# Swaps in a minibinder against a DUF1896 protein

The target is a DUF1896 domain-containing protein from Xanthocytophaga.

Target sequence: MHVQDVLIPKLWRYISENNPDLLATLQQEGITTTYFLEKARIAESLARQLQAQCKPTYFIEEQCLNAMTSDLRPSRFNYLKAILEEEFESDYQRLSNSNLLTYEVINLIEFCQIVFEEFSFSEATEDSLPLRNAIIGNIQMYWDSTK

Starting binder: MSEEEKEEKEKEEAKKEIRKAKIEIAEKVKDPKERAKLLLELFMAGLPVLSAEELIKLYEEVNKELEEKRKKQ

In silico complex, binder last:
């Protein structure tokens, strides 16, 4: 199956860029293979369906990747990274220039876990101003506690 | 041989072996589930020597070569 050949590097790149906290957890717990194979099973089912409809290859690959990653959206990593860029620009640039941005944002995800859970962070709540203000406050507390 | 030359030689040998194995899987393994498993296990086996970025690029390069070969058939 052509689709299976391309999906592993695509999924790895997606998770590395959008959910590196998940990748770190999968590697730490030793379940990376199990996770990727379950996603590959979902992709196989969808690819077979779309191939039967004579869809072009690029569309099938895109839909399969979207299906494999639908439960990863919205990304806490991307959310925090955007707030750092918008509200803490000097810290953002410093971390980016020293190649520490990904590492620190993963730490921030853990530090902000209770806030994400209290607001039930999801597509429905990602634009919440109370959530945003609570996260900004938590980032400031994080800086104060590590400096 | 310097440590830098030894490391680079080790990376090049790994790339050659992974490239060969990936092509073999693509040509000989037809079951989608077994194919995905072998490709993932091969990817994971490369991580001690190659970075994830290097492995992704290598997989993409081999995939392009295999697709070009298929189109000419």
């Amino acid at each position: 199956m052509h689709v299976q050949d391309v999906l592993i590097p695509k999924l790895w790149r997606y998770i590395s860029e959008n959910n590196p906290d998940l990748l770190a957890t999968l590697q730490q717990e030793g379940i990376t293979t199990t996770y990727f194979l379950e996603k590959a099973r979902i992709a196989e089912s969808l690819a077979r369906q779309l191939q039967a409809q004579c869809k072009p290859t690029y569309f099938i690959e895109e839909q399969c990747l979207n299906a494999m990653t639908s439960d990863l959206r919205p990304s806490r990593f991307n959310y925090l990274k955007a707030i750092l860029e918008e509200e803490f620009e000097s810290d953002y640039q410093r971390l980016s220039n020293s190649n520490l941005l990904t590492y620190e944002v993963i730490n921030l995800i853990e530090f902000c876990q209770i806030v994400f859970e209290e607001f039930s962070f999801s597509e429905a709540t990602e634009d919440s101003l109370p959530l945003r203000n609570a996260i900004i406050g938590n980032i400031q507390m994080y800086w104060d506690s590590t400096k | 041989m310097s440590e830098e030359e030894k490391e680079e030689k080790e990376k090049e040998e790994a790339k050659k072996e992974i490239r060969k194995a990936k092509i073999e899987i693509a040509e000989k393994v037809k079951d989608p589930k077994e194919r995905a498993k072998l490709l993932l296990e091969l990817f994971m086996a490369g991580l001690p020597v190659l970075s994830a970025e290097e492995l992704i690029k290598l997989y993409e390069e081999v995939n392009k070569e295999l697709e070009e070969k298929r189109k000419k058939q």

Every structure and every change in binding described here is computed rather than measured.

## Trial 1: L to E at position 47, I to M at 56, E to R at 60

Problem: Is predicted binding gained or reduced with these swaps?

Solution: Greatly reduced, so the starting binder remains the current lead. Its L47 and I56 rest against target W12, and E60 forms a salt bridge with target R13. The variant has no reliable pose. Charge beside W12 or repulsion from R13 could be responsible.

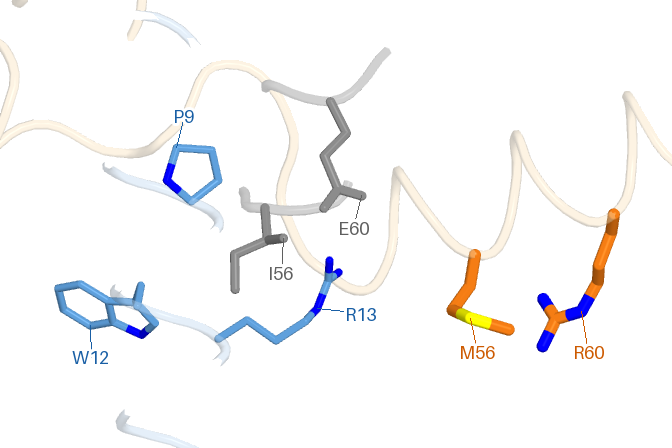
Swaps to M56 and R60 overlaid on the earlier pose near target P9, W12 and R13, with old side chains gray, new ones orange and target residues blue. Throughout, dashed lines are the polar contacts of just the one model drawn; a bond that most other predictions lack is treated as absent in the text.

## Trial 2: P to A at position 32, K to D at 33

Problem: Explain what this pair does to modelled binding.

Solution: It greatly enhances predicted binding and becomes the current lead. In helix 2, position 32 stays peripheral, while K33, which grazed target E44, gives way to an aspartate that pairs with target R41. Binder K22 also gains a salt bridge to target D5. Better charge matching is a plausible cause, though neither swap is tested alone.

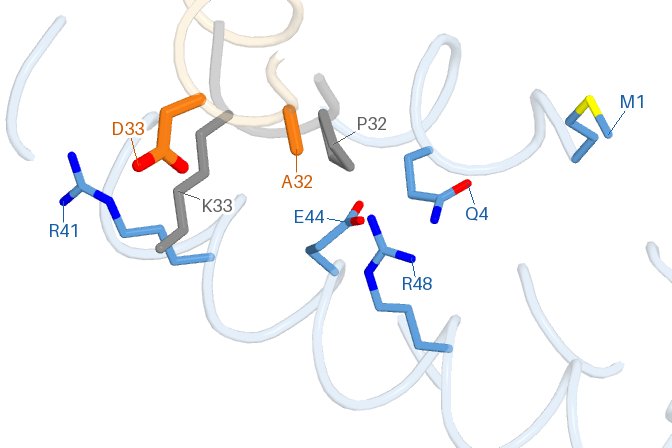
Swaps to A32 and D33, with target R41, E44 and R48.

## Trial 3: K to A at position 22, N to D at 63

Problem: Are these swaps predicted to be deleterious to binding?

Solution: Yes, severely, and both are dropped. K22 in helix 1 pairs with target D5, and N63 in helix 3 hydrogen-bonds to the backbone of target H2. The variant cannot be placed confidently. Removing a positive charge and adding a negative one near D5 may be the trouble.

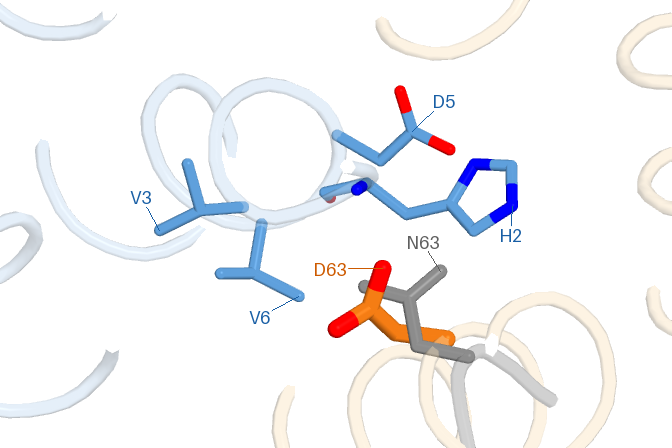
The swap to D63 overlaid on the earlier pose, near target H2, D5 and V6.

## Trial 4: R to N at position 35, E to Q at 67

Problem: Suppose these swaps were present. Would the binder be expected to become poorer?

Solution: Yes, much poorer, so the current lead stays. R35 only brushes target D5, and E67 brushes target M1 and H2. Such light contacts do not explain why the variant lacks a dependable pose.

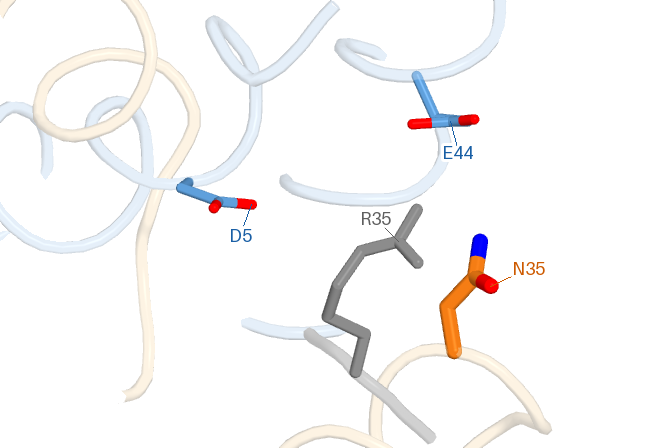
The swap to N35 overlaid on the earlier pose, with target D5 and E44.

## Trial 5: Y to F at position 59

Problem: How does this swap alter the way the binder recognises the target?

Solution: Predicted recognition worsens sharply, and Y59 stays. This helix 3 tyrosine lies against target P9. Phenylalanine lacks only the hydroxyl, yet no trustworthy pose emerges, which the P9 contact does not explain.

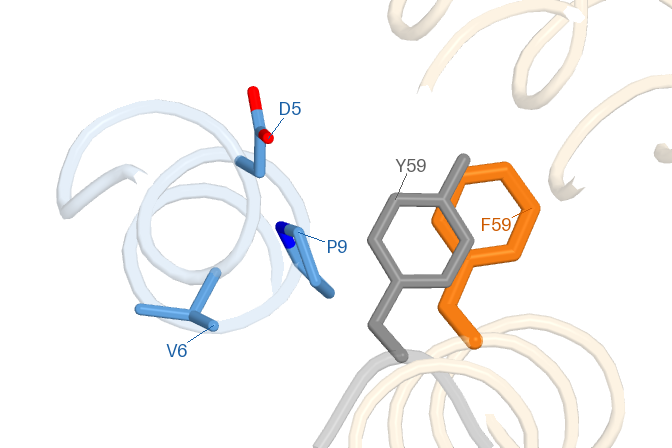
The swap to F59, with target D5, V6 and P9.

## Trial 6: A to K at position 52, E to D at 60

Problem: Could you check whether these swaps give the target a stronger predicted partner?

Solution: No, a far weaker one in the model, and neither is kept. In helix 3, A52 skims target W12 and R13, while E60 pairs with target K10. The variant's placement is uncertain. Lysine might repel R13, and the shorter aspartate might fall short of K10.

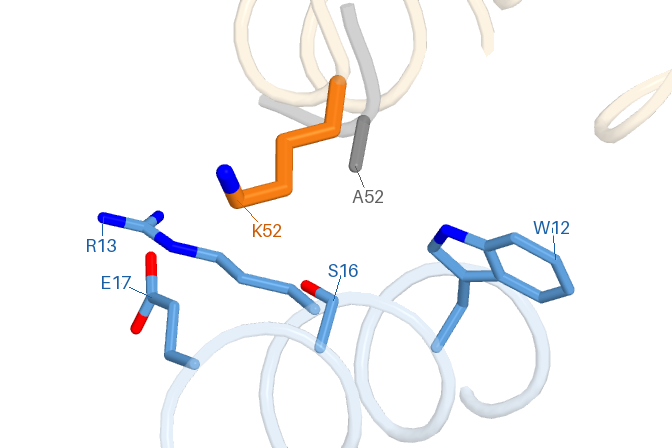
The swap to K52, with target W12, R13, S16 and E17.

## Trial 7: A to P at position 32, E to Y at 60, N to I at 63

Problem: Is computed binding gained or reduced with this trio?

Solution: Gained, making this the current lead. The restored P32 just grazes target E44. E60 paired with target K10 but sat near the like-charged target E61, whereas Y60 packs against and hydrogen-bonds to both. I63 still touches target H2, without the backbone hydrogen bond. Relief of repulsion may help, but no single swap can take the credit.

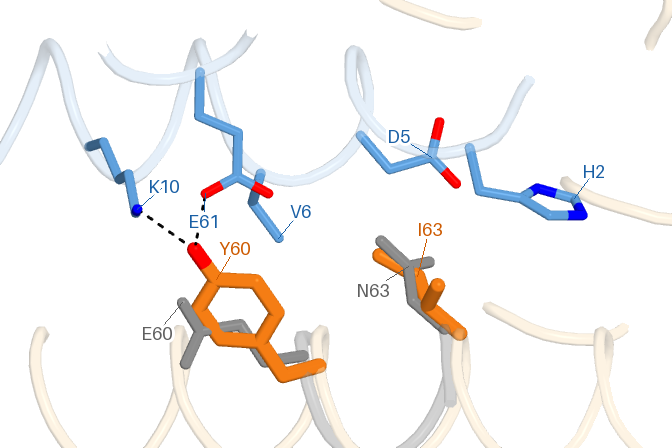
Swaps to Y60 and I63, with target H2, V6, K10 and E61.

## Trial 8: Y to F at position 59, Y to E at 60

Problem: Explain what replacing both tyrosines does to predicted binding.

Solution: It leaves it about unchanged, and the current lead stands. F59 keeps the contact with target P9. E60 trades tyrosine's packing and hydrogen bonds for a salt bridge to target K10, again near target E61. F59 is tolerated here, unlike in trial 5, so its effect seems to depend on the surrounding sequence.

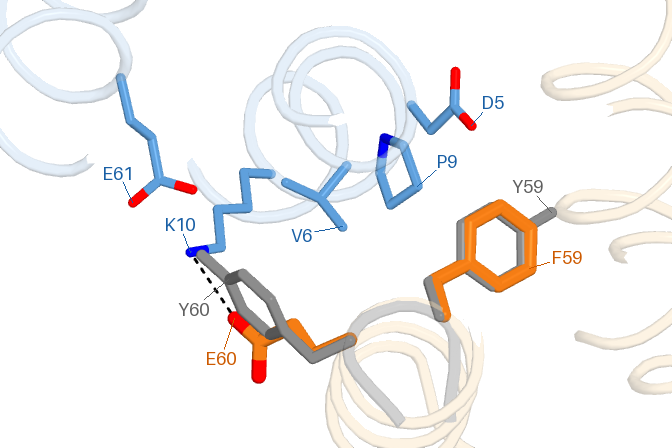
Swaps to F59 and E60, with target P9, K10 and E61.

## Trial 9: F to E at position 43

Problem: Is this swap deleterious to modelled binding?

Solution: Yes, highly, so F43 stays. Its ring, on helix 2, covers target P9 and W12. Glutamate yields no reliable pose, probably because burying a charge against these nonpolar rings is costly.

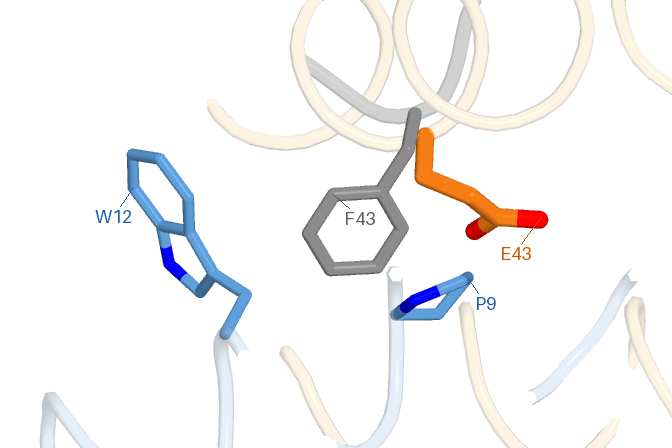
The swap to E43 overlaid on the earlier pose, beside target P9 and W12.

## Trial 10: R to Q at position 35, I to R at 56

Problem: Suppose the binder carried this pair. Would its predicted binding be poorer?

Solution: Yes, far poorer, and the pair is discarded. In the current lead, R35 hydrogen-bonds to target H2 and pairs with target D5, while I56 nestles among target P9, K10 and R13. No convincing complex forms. Glutamine cannot make the salt bridge, and R56 likely repels K10 and R13.

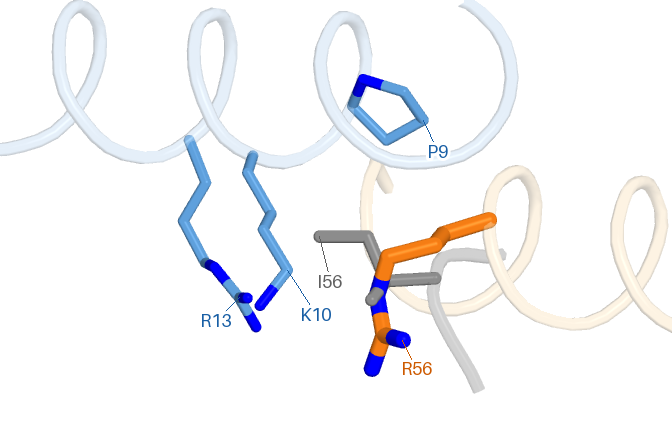
The swap to R56, with target P9, K10 and R13.

## Trial 11: E to F at position 67

Problem: How does this swap alter recognition of the target?

Solution: Predicted recognition worsens greatly, so E67 stays. This helix 3 residue hardly reaches target H2, leaving the loss of a dependable pose unexplained by contacts.

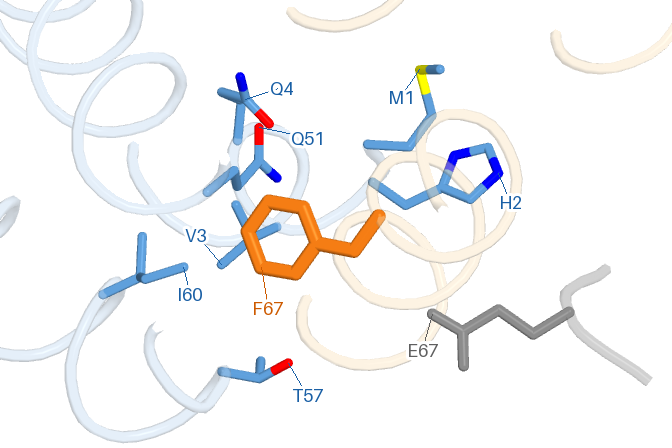
The swap to F67 overlaid on the earlier pose, near target M1, H2 and V3.

## Trial 12: K to N at position 37

Problem: Does this swap give the target a stronger predicted partner than the current lead?

Solution: No, a weaker one is predicted, and K37 stays. Both side chains touch target L37 from helix 2, so the contacts offer no clear reason. Lysine's longer hydrocarbon stem may suit a leucine neighbour better.

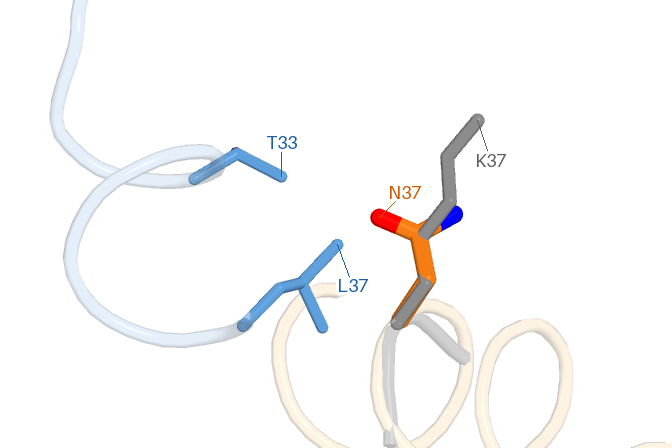
The swap to N37, with target T33 and L37.

## Trial 13: Y to I at position 60

Problem: Is predicted binding gained or reduced with isoleucine here?

Solution: Much reduced, so Y60 is retained. Tyrosine packs against target V6, K10 and E61 and hydrogen-bonds to the last two, while isoleucine merely grazes V6. The site appears to need a long side chain with a polar tip, as both tyrosine and glutamate have.

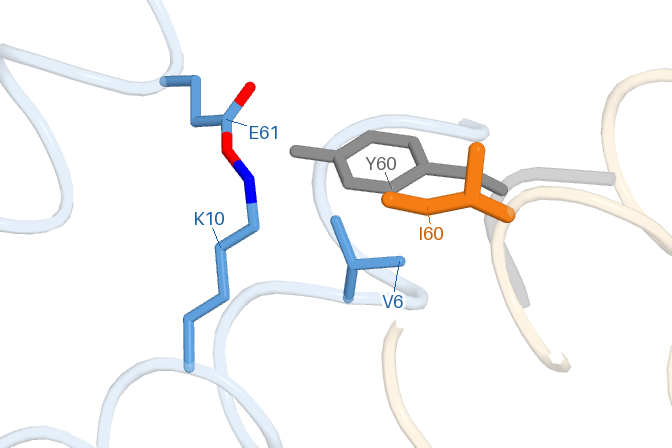
The swap to I60, with target V6, K10 and E61.

## Trial 14: Y to L at position 59

Problem: Explain what leucine here does to computed binding.

Solution: It impairs it badly, and Y59 stays. Leucine still meets target P9, but binder I63 loses its contact with target H2. An aromatic ring may help seat helix 3, although trial 5 shows that a ring is not always enough.

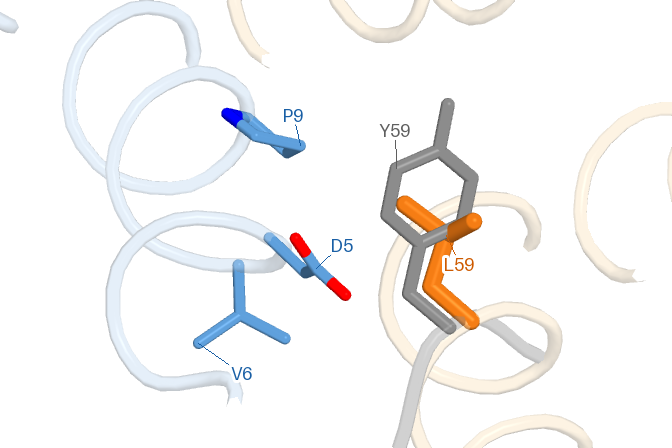
The swap to L59, with target D5, V6 and P9.

## Trial 15: L to V at position 39

Problem: Is this swap expected to be deleterious to binding?

Solution: No, it is predicted to be advantageous, and the variant becomes the current lead. V39 keeps leucine's contact with target D5 and adds target I8, while binder K37 leaves target L37. The shorter, branched side chain may let helix 2 settle more snugly.

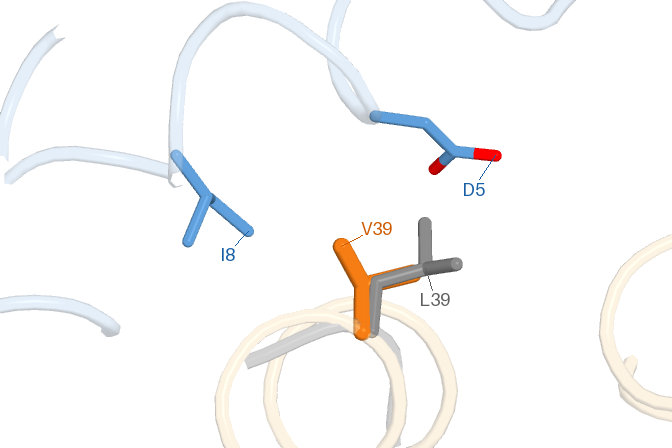
The swap to V39, with target D5 and I8.

## Trial 16: P to R at position 32, L to A at 40, I to E at 56

Problem: Suppose all three were present. Would the modelled binder be poorer?

Solution: Yes, much poorer, and none is kept. R32 gains a salt bridge to target E44 but sits near target R48, and E56 pairs with target K10 and R13. A40 touches target L37 in place of leucine's I8, T33 and F36, and binder D33 loses target R41. The new salt bridges apparently cannot make up for the losses.

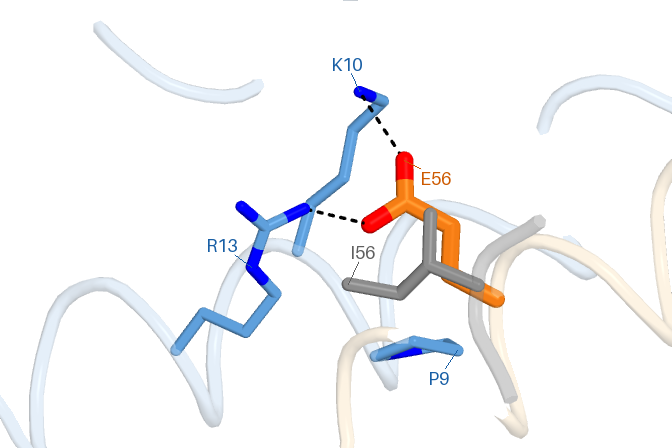
The swap to E56, with target P9, K10 and R13.

## Trial 17: K to N at position 22, D to Q at 33

Problem: How does this pair alter the way the binder recognises the target?

Solution: Predicted recognition worsens greatly, so the current lead holds. The neutral amides give up the salt bridges to target D5 and R41. N22 makes no lasting contact, Q33 rests on target L37, and binder V39 loses target D5 and I8. The charge pairs probably help keep the binder aligned.

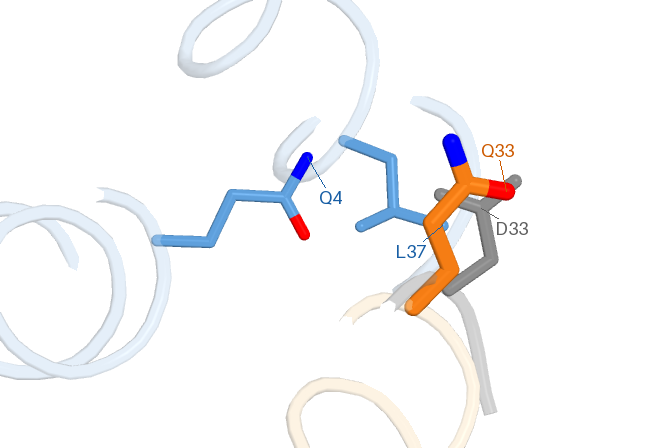
The swap to Q33, with the old binder overlaid on the new pose, near target Q4 and L37.

## What this target wants from a binder

The best design comes from trial 15: MSEEEKEEKEKEEAKKEIRKAKIEIAEKVKDPDERAKLVLELFMAGLPVLSAEELIKLYYEVIKELEEKRKKQ

It carries K to D at position 33, L to V at 39, E to Y at 60 and N to I at 63. Its predicted binding is far better than the starting binder's, and its interface is modelled with confidence.

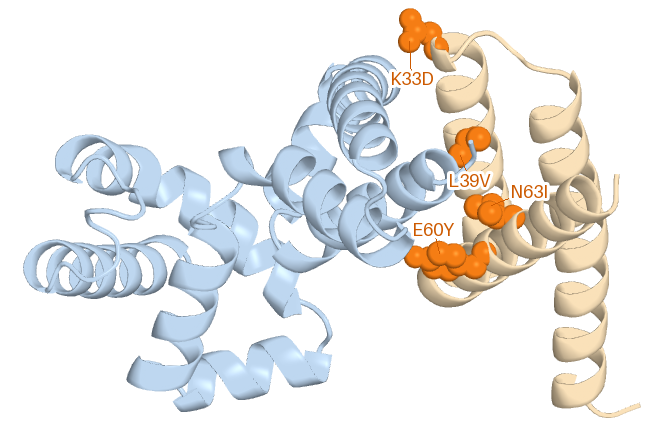
The final complex, with the target pale blue, the binder pale orange and side chains that differ from the start as orange spheres.

The predictions favor a nonpolar centre: binder V39 and L40 against target I8, F43 and L47 against target W12, and I56 and Y59 against target P9. Around it they favor complementary charges, with binder K22, D33 and E53 facing target D5, R41 and R13 respectively. Position 60 does best with reach and a polar tip toward target K10.

They disfavor a negative charge at binder position 43, leucine at 59, isoleucine at 60 and asparagine at 37. Combined swaps also caution against shrinking L40, charging position 56, or neutralising K22, D33 or R35. Even a residue at the rim, such as binder E67, cannot be assumed free to change.